# Mutational analysis of a minibinder designed against KdsC

The target was 3-deoxy-D-manno-octulosonate 8-phosphate phosphatase (KdsC) from Succinivibrionaceae.

Target sequence: MMEKIDTCYGPIDAAIFEKLKNIELIIFDVDGTLTDAGVYLDAKDGEYKKFNTKDGLGIMNLLKSGLKAAVITGRTSPLTVRRMKEVHIDYILQGQLDKGPALDKLCNDFNLTPDKIAVIGDDLNDLPLFQRVGFSACPKDAHSYIQKIASIVLHRDGGHGAGRELCDLLMMAHGLLNTDGGPK

Starting binder sequence: MVRVEFDYGDESLTAENREKLKEKARKVARKQGYDTDNMAAVFVPDIETKKLSVALYDDDDDDDN

The two are predicted to dock like this:
Amino acid sequence: MMEKIDTCYGPIDAAIFEKLKNIELIIFDVDGTLTDAGVYLDAKDGEYKKFNTKDGLGIMNLLKSGLKAAVITGRTSPLTVRRMKEVHIDYILQGQLDKGPALDKLCNDFNLTPDKIAVIGDDLNDLPLFQRVGFSACPKDAHSYIQKIASIVLHRDGGHGAGRELCDLLMMAHGLLNTDGGPK
Amino acid sequence: MVRVEFDYGDESLTAENREKLKEKARKVARKQGYDTDNMAAVFVPDIETKKLSVALYDDDDDDDN
């Protein structure tokens, strides 16, 4: 029988929670994960991204606790670099059409093996990461195939708190946050 | 924001090496006229070219915006 741990996001299988205890770094995708996957343009070369402040606080709390975060994203955008500075993520691999080599570089630079790494992503371009990392998560509105193979399908949508949810769950697994979501 | 580029070749971008590169980037930006003493850095490596872009931002204004 599978033991479950109650959290403010609902019950989670103890085996999944045990995998989270082994995780030291989260890789974030951006579009469709930290955003709602919207492409916002104007007629005069304006480009906009909508990020979520709940994700920002989750990331900042994660980093303050000593856990690590990085970005691997297929797109190149100064908006991504600006936002990651605001939330204190200081390592970004962007323009990555094939995320496999990006994972290799990240592992080398952080001196980590993939089993210590979690990824959150929403679509098929994240498969090279999902197939190799120790833990995979996706927003509730992720591509249906990604939902099928992820270690967990989160309760929040991309750009609407999915990043925060994974940050909170990881901190709970490490004993850095109460399972009701309250501070220790 | 000011960007400074480096060739990192085959070197790993460890936490120690990133701190050294952050200080080098601050020195370059200072020579260009920026006040860099409290700028935060974001590291944007490019795997294909083996160049690193270090983006320097004013650290004191941006939390929670």

All structures and binding effects described here were predicted computationally, and none was measured in the laboratory.

## 1. Phe43Tyr + Ile47Leu + Ala55Phe

The prediction for Phe43Tyr + Ile47Leu + Ala55Phe was a gain in binding over the starting design, and this variant became the current lead. In the binder's second strand, Tyr43 kept phenylalanine's backbone hydrogen bonds to target Asp90 and Ile92. Loop residue Leu47 retained isoleucine's contacts with target Leu93, Ala102 and Lys105 and also reached Gln96 and Pro101. In the third strand, Phe55 rested against target Val81, which alanine had only grazed. Broader nonpolar contact may explain the gain, although no mutation could be credited alone.

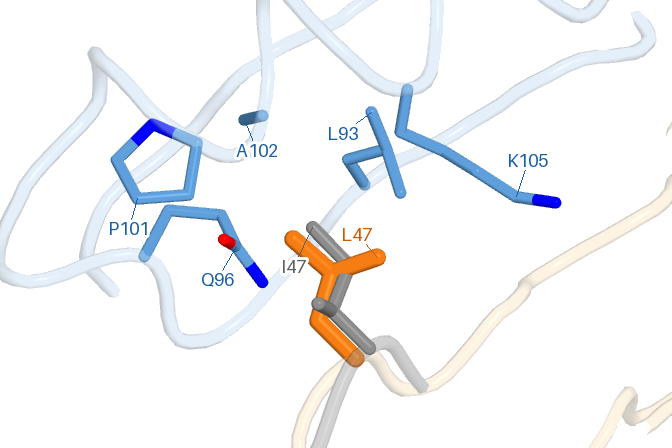
Ile47Leu beside target Leu93, Gln96, Pro101, Ala102 and Lys105, with the old side chain in gray, the new one in orange and target residues in blue. Here and below, any dashes link polar atoms that lie close in one sampled model; the discussion ignores those that don't recur across predictions.

## 2. Asn17Tyr

Once Asn17Tyr was made, the binder was predicted to grip the target more tightly than the current lead, and the mutation was carried forward. Position 17 lies in the binder's first helix, and neither side chain made lasting contact with the target. The contacts therefore did not explain the gain.

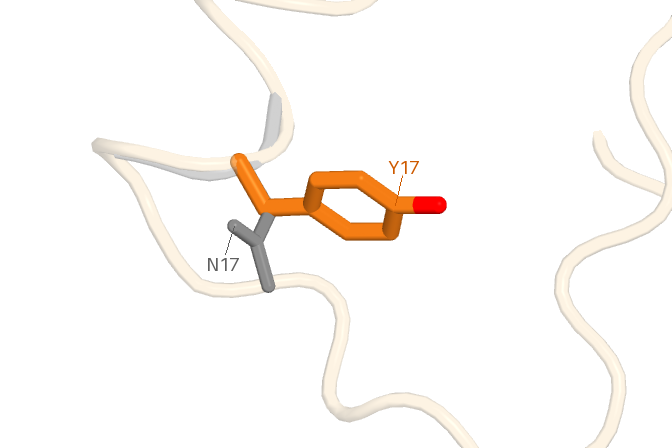
Asn17Tyr, with no target residue close enough to be drawn.

## 3. Glu11Leu + Leu13Phe + Pro45Ala

Predicted binding fell sharply with Glu11Leu + Leu13Phe + Pro45Ala, and the variant was discarded. In the binder's loop, Leu11 lost a faint contact with target Lys105, while Phe13 reached Tyr91 but gave up the backbone hydrogen bond to Asp109. In the second strand, Ala45 formed backbone hydrogen bonds with target Ile92 and Gln94 in place of proline's packing against Tyr91 and Leu93. Binder Ser12 and Arg18 also lost touch with target Asn108 and Tyr91, respectively. These losses apparently outweighed the added strand pairing.

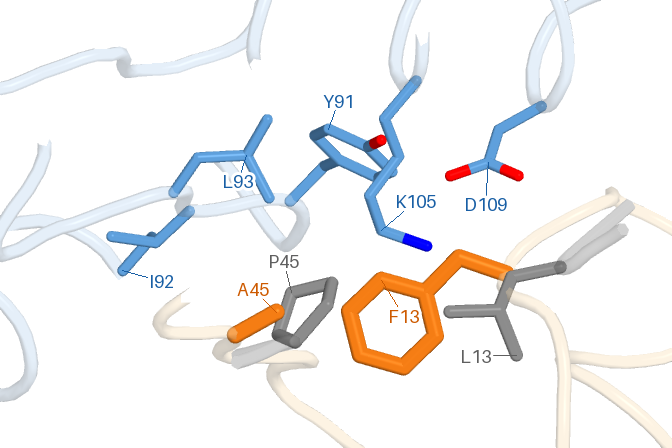
Pro45Ala and Leu13Phe with target Tyr91, Ile92, Leu93, Lys105 and Asp109.

## 4. Val42Met + Tyr43Leu + Tyr57Trp

When Val42Met + Tyr43Leu + Tyr57Trp was introduced, the modelled complex was far weaker, and the current lead was kept. The variant could not be placed reliably on the target. Binder Val42 had nestled among target Val81, Lys85, Asp90 and Ile92, Tyr43 had paired with the target backbone, and Tyr57 had lain against Lys85. Replacing two β-favoring residues in the pairing strand may have disturbed its fit, but the bulkier Trp57 could also have contributed.

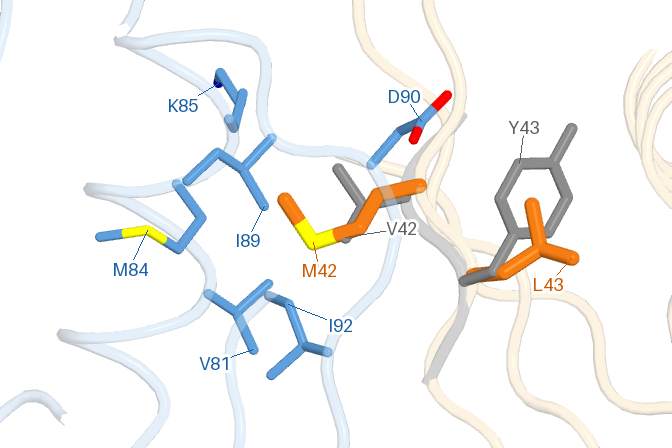
Val42Met and Tyr43Leu near target Val81, Lys85, Asp90 and Ile92.

## 5. Asp64Asn

The prediction for Asp64Asn was essentially no change in binding, so it was not adopted. In the binder's acidic tail, Asp64 had no persistent partner, whereas Asn64 brushed target Met60 and Glu86, and neighboring Asn65 gained a backbone hydrogen bond to target Arg83. Contacts made by a probably flexible terminus seemed to be worth little.

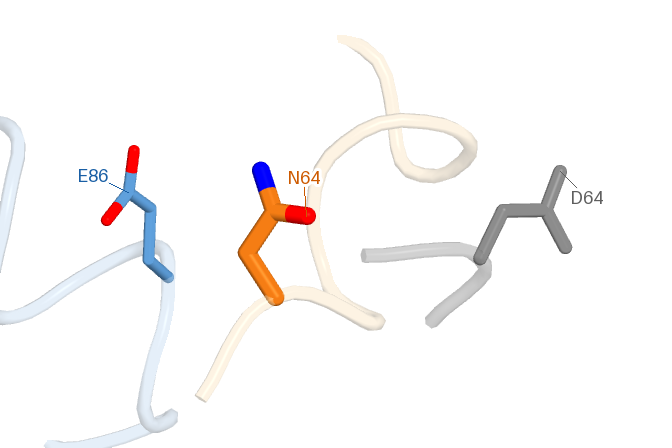
Asp64Asn near target Glu86, with the earlier binder laid onto the new pose.

## 6. Tyr57Asn

With Tyr57Asn in place, the binder was expected to hold the target about as tightly as the current lead, which was retained. Asparagine at this third-strand position lay against target Lys85 as tyrosine had, suggesting that the contact did not require an aromatic ring.

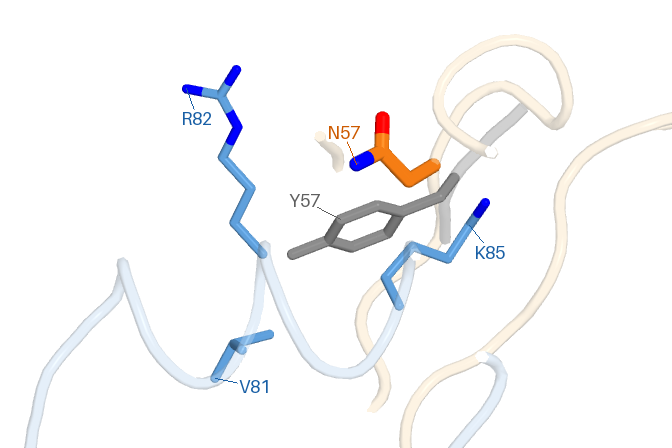
Tyr57Asn beside target Val81, Arg82 and Lys85.

## 7. Tyr43Lys

Computed binding dropped steeply with Tyr43Lys, and the mutation was rejected. Tyr43 had rested against target Asp90 and paired through its backbone with Asp90 and Ile92, but the lysine variant had no credible bound arrangement. Although a positive charge might seem suited to a nearby aspartate, the ring may have been needed to support the strand.

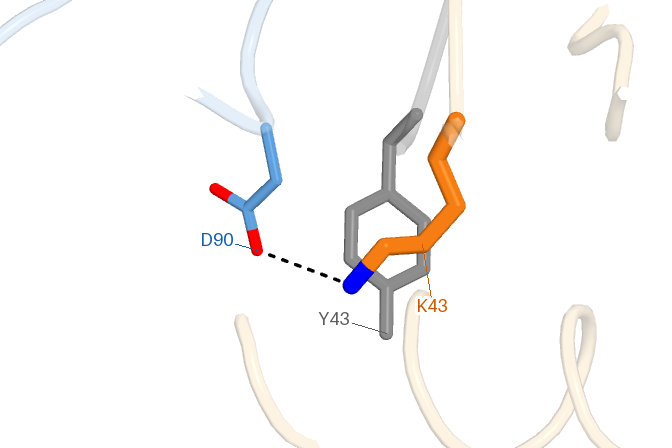
Tyr43Lys next to target Asp90.

## 8. Leu13Glu + Phe55Ala + Tyr57Trp

On introduction of Leu13Glu + Phe55Ala + Tyr57Trp, the predicted complex was much weaker, and the variant was dropped. Its position on the target was unresolved. Binder Leu13 had contacted target Lys105 and Asp109, Phe55 had covered Val81, and Tyr57 had met Lys85. A carboxylate near Asp109, the loss of cover over Val81 and crowding by tryptophan were all possible causes.

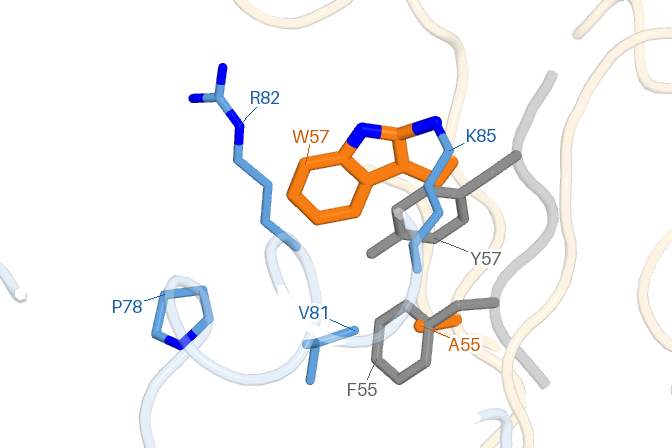
Tyr57Trp and Phe55Ala with target Pro78, Val81, Arg82 and Lys85.

## 9. Leu13Met + Pro45Gly + Asp59Asn

The prediction for Leu13Met + Pro45Gly + Asp59Asn was a loss of binding, leaving the current lead in place. Binder Met13 kept its contacts with target Asp109 but not Lys105, and Asn59 lost a marginal contact with His88. Gly45 paired with the backbone of target Ile92 and Gln94 but had no side chain to cover Tyr91 or Leu93, and binder Arg18 again left Tyr91. As with alanine, the extra pairing did not appear to offset the lost packing.

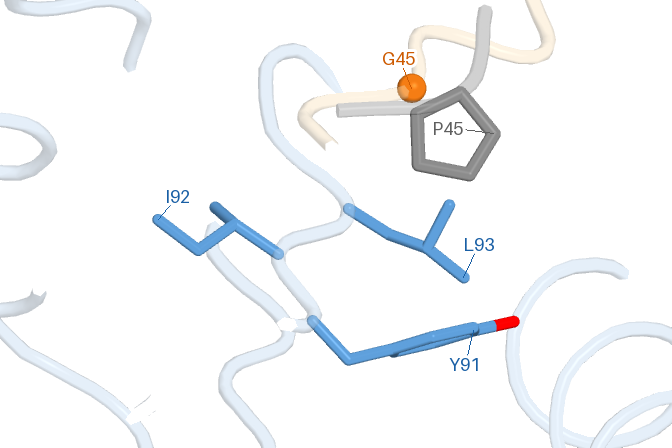
Pro45Gly opposite target Tyr91, Ile92 and Leu93.

## 10. Asp62Ile

After Asp62Ile, the binder was predicted to grip about as firmly as the current lead, and the mutation was not kept. A salt bridge from the binder's tail to target Lys85 gave way to a glancing contact. That ion pair, probably exposed to solvent, seemed dispensable.

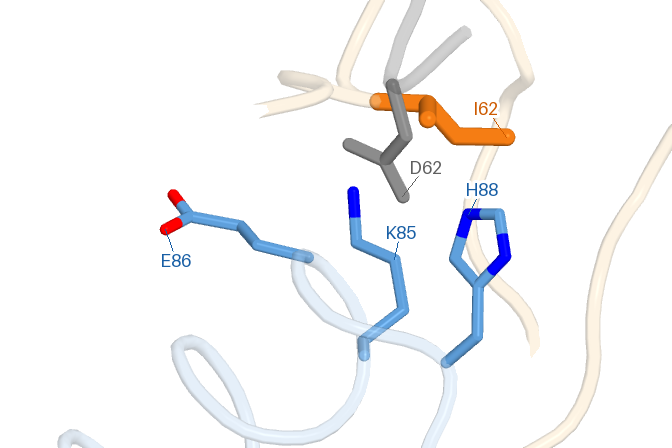
Asp62Ile near target Lys85, Glu86 and His88.

## 11. Ala41Val + Val42Arg + Tyr43Phe

Modelled binding declined severely with Ala41Val + Val42Arg + Tyr43Phe, and the variant was set aside. No trustworthy placement emerged. Binder Ala41 had only skimmed target Asp90, and Phe43 had supported strand pairing in the starting design. Arg42 was therefore the likeliest cause, though not an isolated one, since it put a long, charged side chain where valine had fitted among target Val81, Ile92 and the positively charged Lys85.

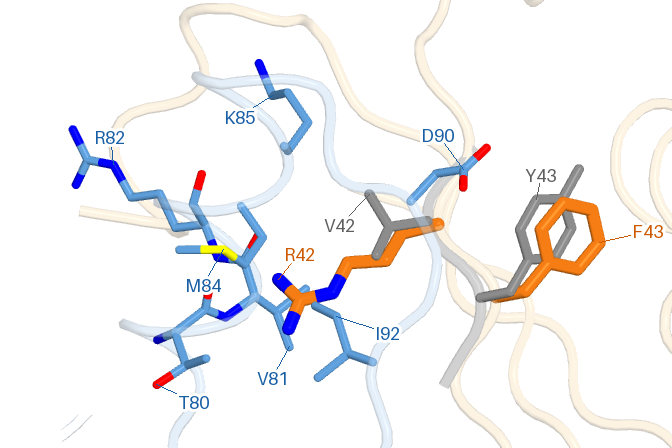
Tyr43Phe and Val42Arg near target Val81, Lys85, Asp90 and Ile92, with the variant laid onto the earlier design's pose.

## 12. Leu47Phe

When Leu47Phe was introduced, the computed complex was far weaker, so leucine was retained. Phe47 still met target Pro101 and Lys105 but lost Ala102, while binder Pro45 gained contact with Lys105. Because this was a single mutation, it suggested that the site at the start of the target helix suited a branched aliphatic side chain better than a larger, rigid ring.

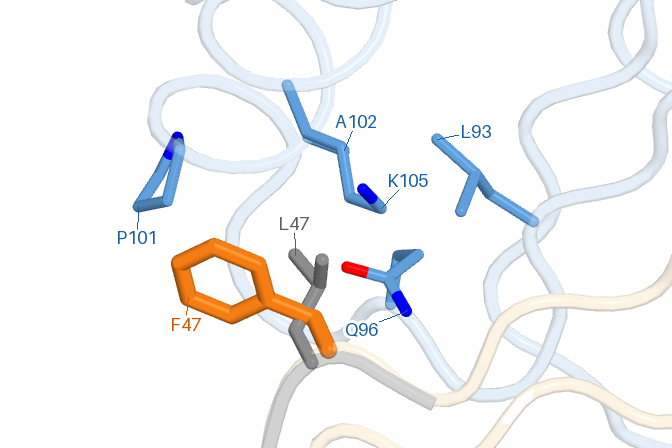
Leu47Phe among target Leu93, Gln96, Pro101, Ala102 and Lys105.

## 13. Leu13Phe + Pro45Trp + Phe55Trp

The prediction for Leu13Phe + Pro45Trp + Phe55Trp was reduced binding, and the current lead stood. Binder Trp45 paired with target Ile92 and Gln94 and lay across Tyr91, Leu93 and Lys105. Phe13 exchanged target Lys105 for Tyr91, and Trp55 added Pro78 to its contact with Val81. However, binder Tyr8 lost target Lys105 and Arg18 lost Tyr91, so the larger rings may have displaced their neighbors.

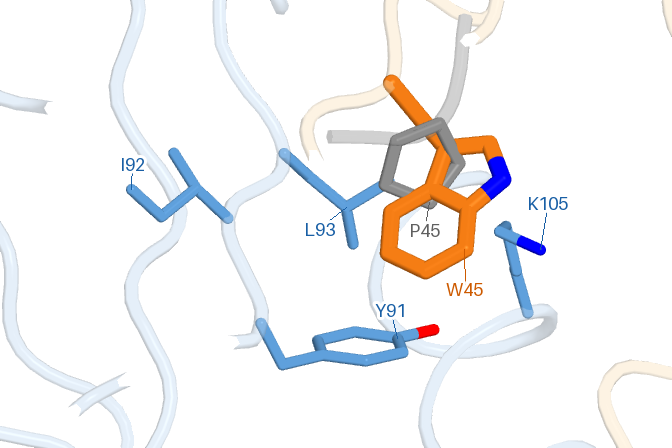
Pro45Trp with target Tyr91, Ile92, Leu93 and Lys105.

## 14. Tyr43Arg

Once Tyr43Arg was made, the binder was expected to hold the target far more loosely than the current lead, and the mutation was rejected. No dependable pose replaced the one in which Tyr43 had paired with target Asp90 and Ile92. The result echoed that for lysine, supporting the inference that a flexible cation could not stand in for the ring.

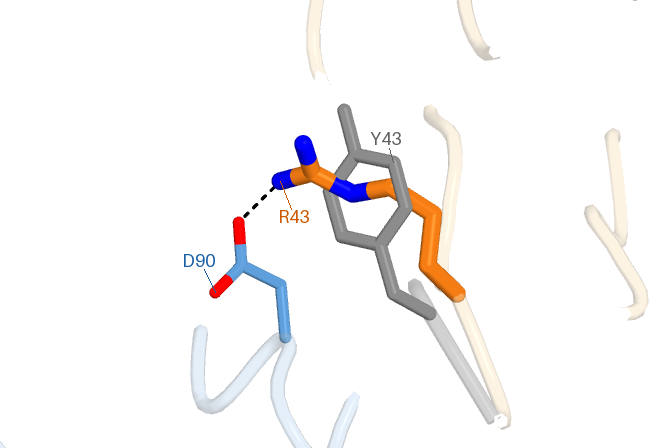
Tyr43Arg next to target Asp90.

## 15. Tyr8Phe + Leu13Met + Pro45Tyr

Predicted binding rose with Tyr8Phe + Leu13Met + Pro45Tyr, and this variant became the current lead. Binder Tyr45, which unlike proline has a backbone NH, paired with target Ile92 and Gln94 while its ring lay against Leu93 and Lys105. Binder Asp46 also gained a hydrogen bond to Gln94. Met13 shifted toward target Tyr91 and kept its backbone bond to Asp109, while Phe8 and Leu47 drew back from Lys105.

Unlike the alanine, glycine and tryptophan variants at position 45, this one preserved the contact of binder Arg18 with target Tyr91. Extending the pairing while keeping that contact may explain the gain, although the three mutations were not separated.

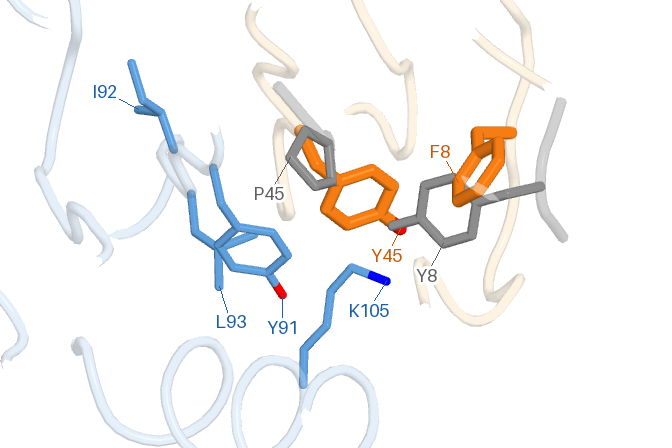
Pro45Tyr and Tyr8Phe near target Tyr91, Ile92, Leu93 and Lys105.

## 16. Met13Leu + Thr14Ser + Tyr45Pro

With Met13Leu + Thr14Ser + Tyr45Pro, the modelled complex was weaker, and the current lead was unchanged. Binder Pro45 regained target Tyr91 but lost the backbone bonds to Ile92 and Gln94, and Asp46 lost its hydrogen bond to Gln94. Leu13 returned to target Lys105 and Asp109, and Ser14, like threonine, only grazed Asp109. This partial reversal suggested that the preceding gain owed more to Tyr45, Met13 or both than to Phe8, which remained.

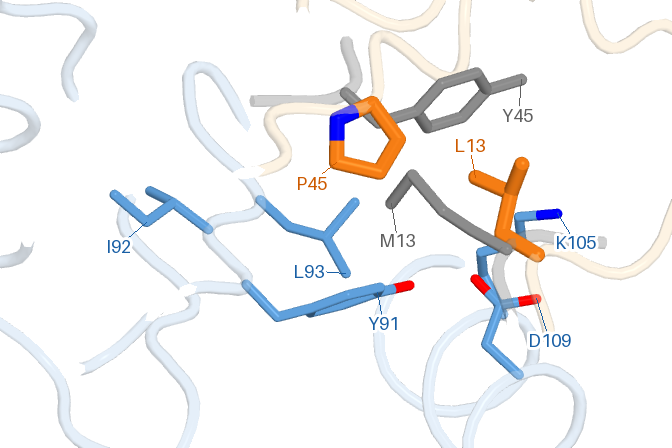
Tyr45Pro and Met13Leu with target Tyr91, Ile92, Leu93, Lys105 and Asp109.

## 17. Leu52Val

The prediction for Leu52Val was a large loss of binding, and it was not adopted. Neither residue at this third-strand position engaged the target consistently. Nevertheless, binder Met13 and Arg18 both lost target Tyr91, and Glu11 lost a backbone hydrogen bond to Lys105. The effect appeared indirect, perhaps arising from poorer packing within the binder.

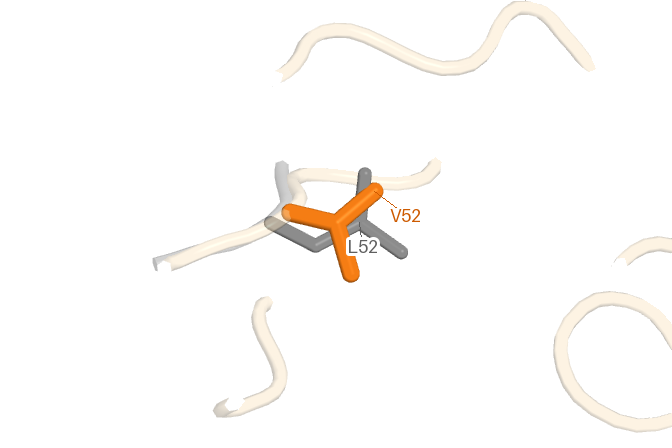
Leu52Val, with no target residue close enough to be drawn.

## The final design and the preferences of the target

The best design was variant 15, which carried Tyr8Phe + Leu13Met + Asn17Tyr + Phe43Tyr + Pro45Tyr + Ile47Leu + Ala55Phe. It was predicted to bind far better than the starting design, through a confidently modelled interface.

Final binder sequence: MVRVEFDFGDESMTAEYREKLKEKARKVARKQGYDTDNMAAVYVYDLETKKLSVFLYDDDDDDDN

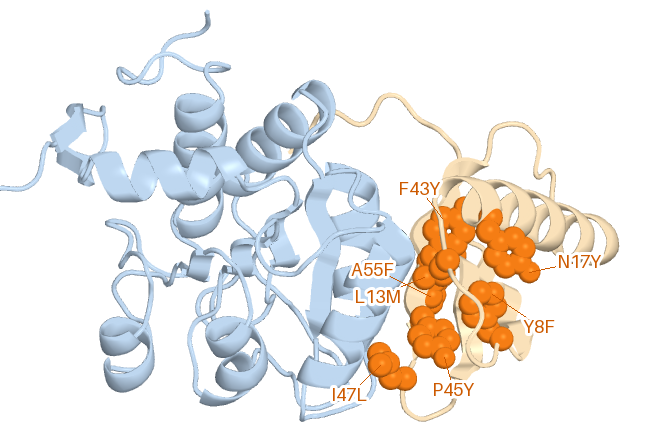
The final complex, with the target in pale blue, the binder in pale orange and side chains that differ from the start as orange spheres.

The predictions favored a binder whose second strand paired with the target backbone at Asp90, Ile92 and Gln94. Along this stretch they favored compact valine at binder position 42, an aromatic ring at 43, tyrosine at 45 against target Leu93 and Lys105, and leucine at 47 beside target Pro101 and Ala102. In the best design, binder Phe55 covered target Val81, Met13 and Arg18 met Tyr91, and the loop at positions 11 to 13 hydrogen-bonded to Lys105, Asn108 and Asp109. Binder Tyr17 and Leu52 were preferred despite lacking direct contacts, whereas the single mutations at 57, 62 and 64 made little difference.

The predictions disfavored lysine or arginine at binder position 43, phenylalanine at 47 and valine at 52. Less certainly, because they were tested only in combination, they argued against longer side chains at 42, glutamate or phenylalanine at 13, alanine, glycine or tryptophan at 45, and tryptophan at 57.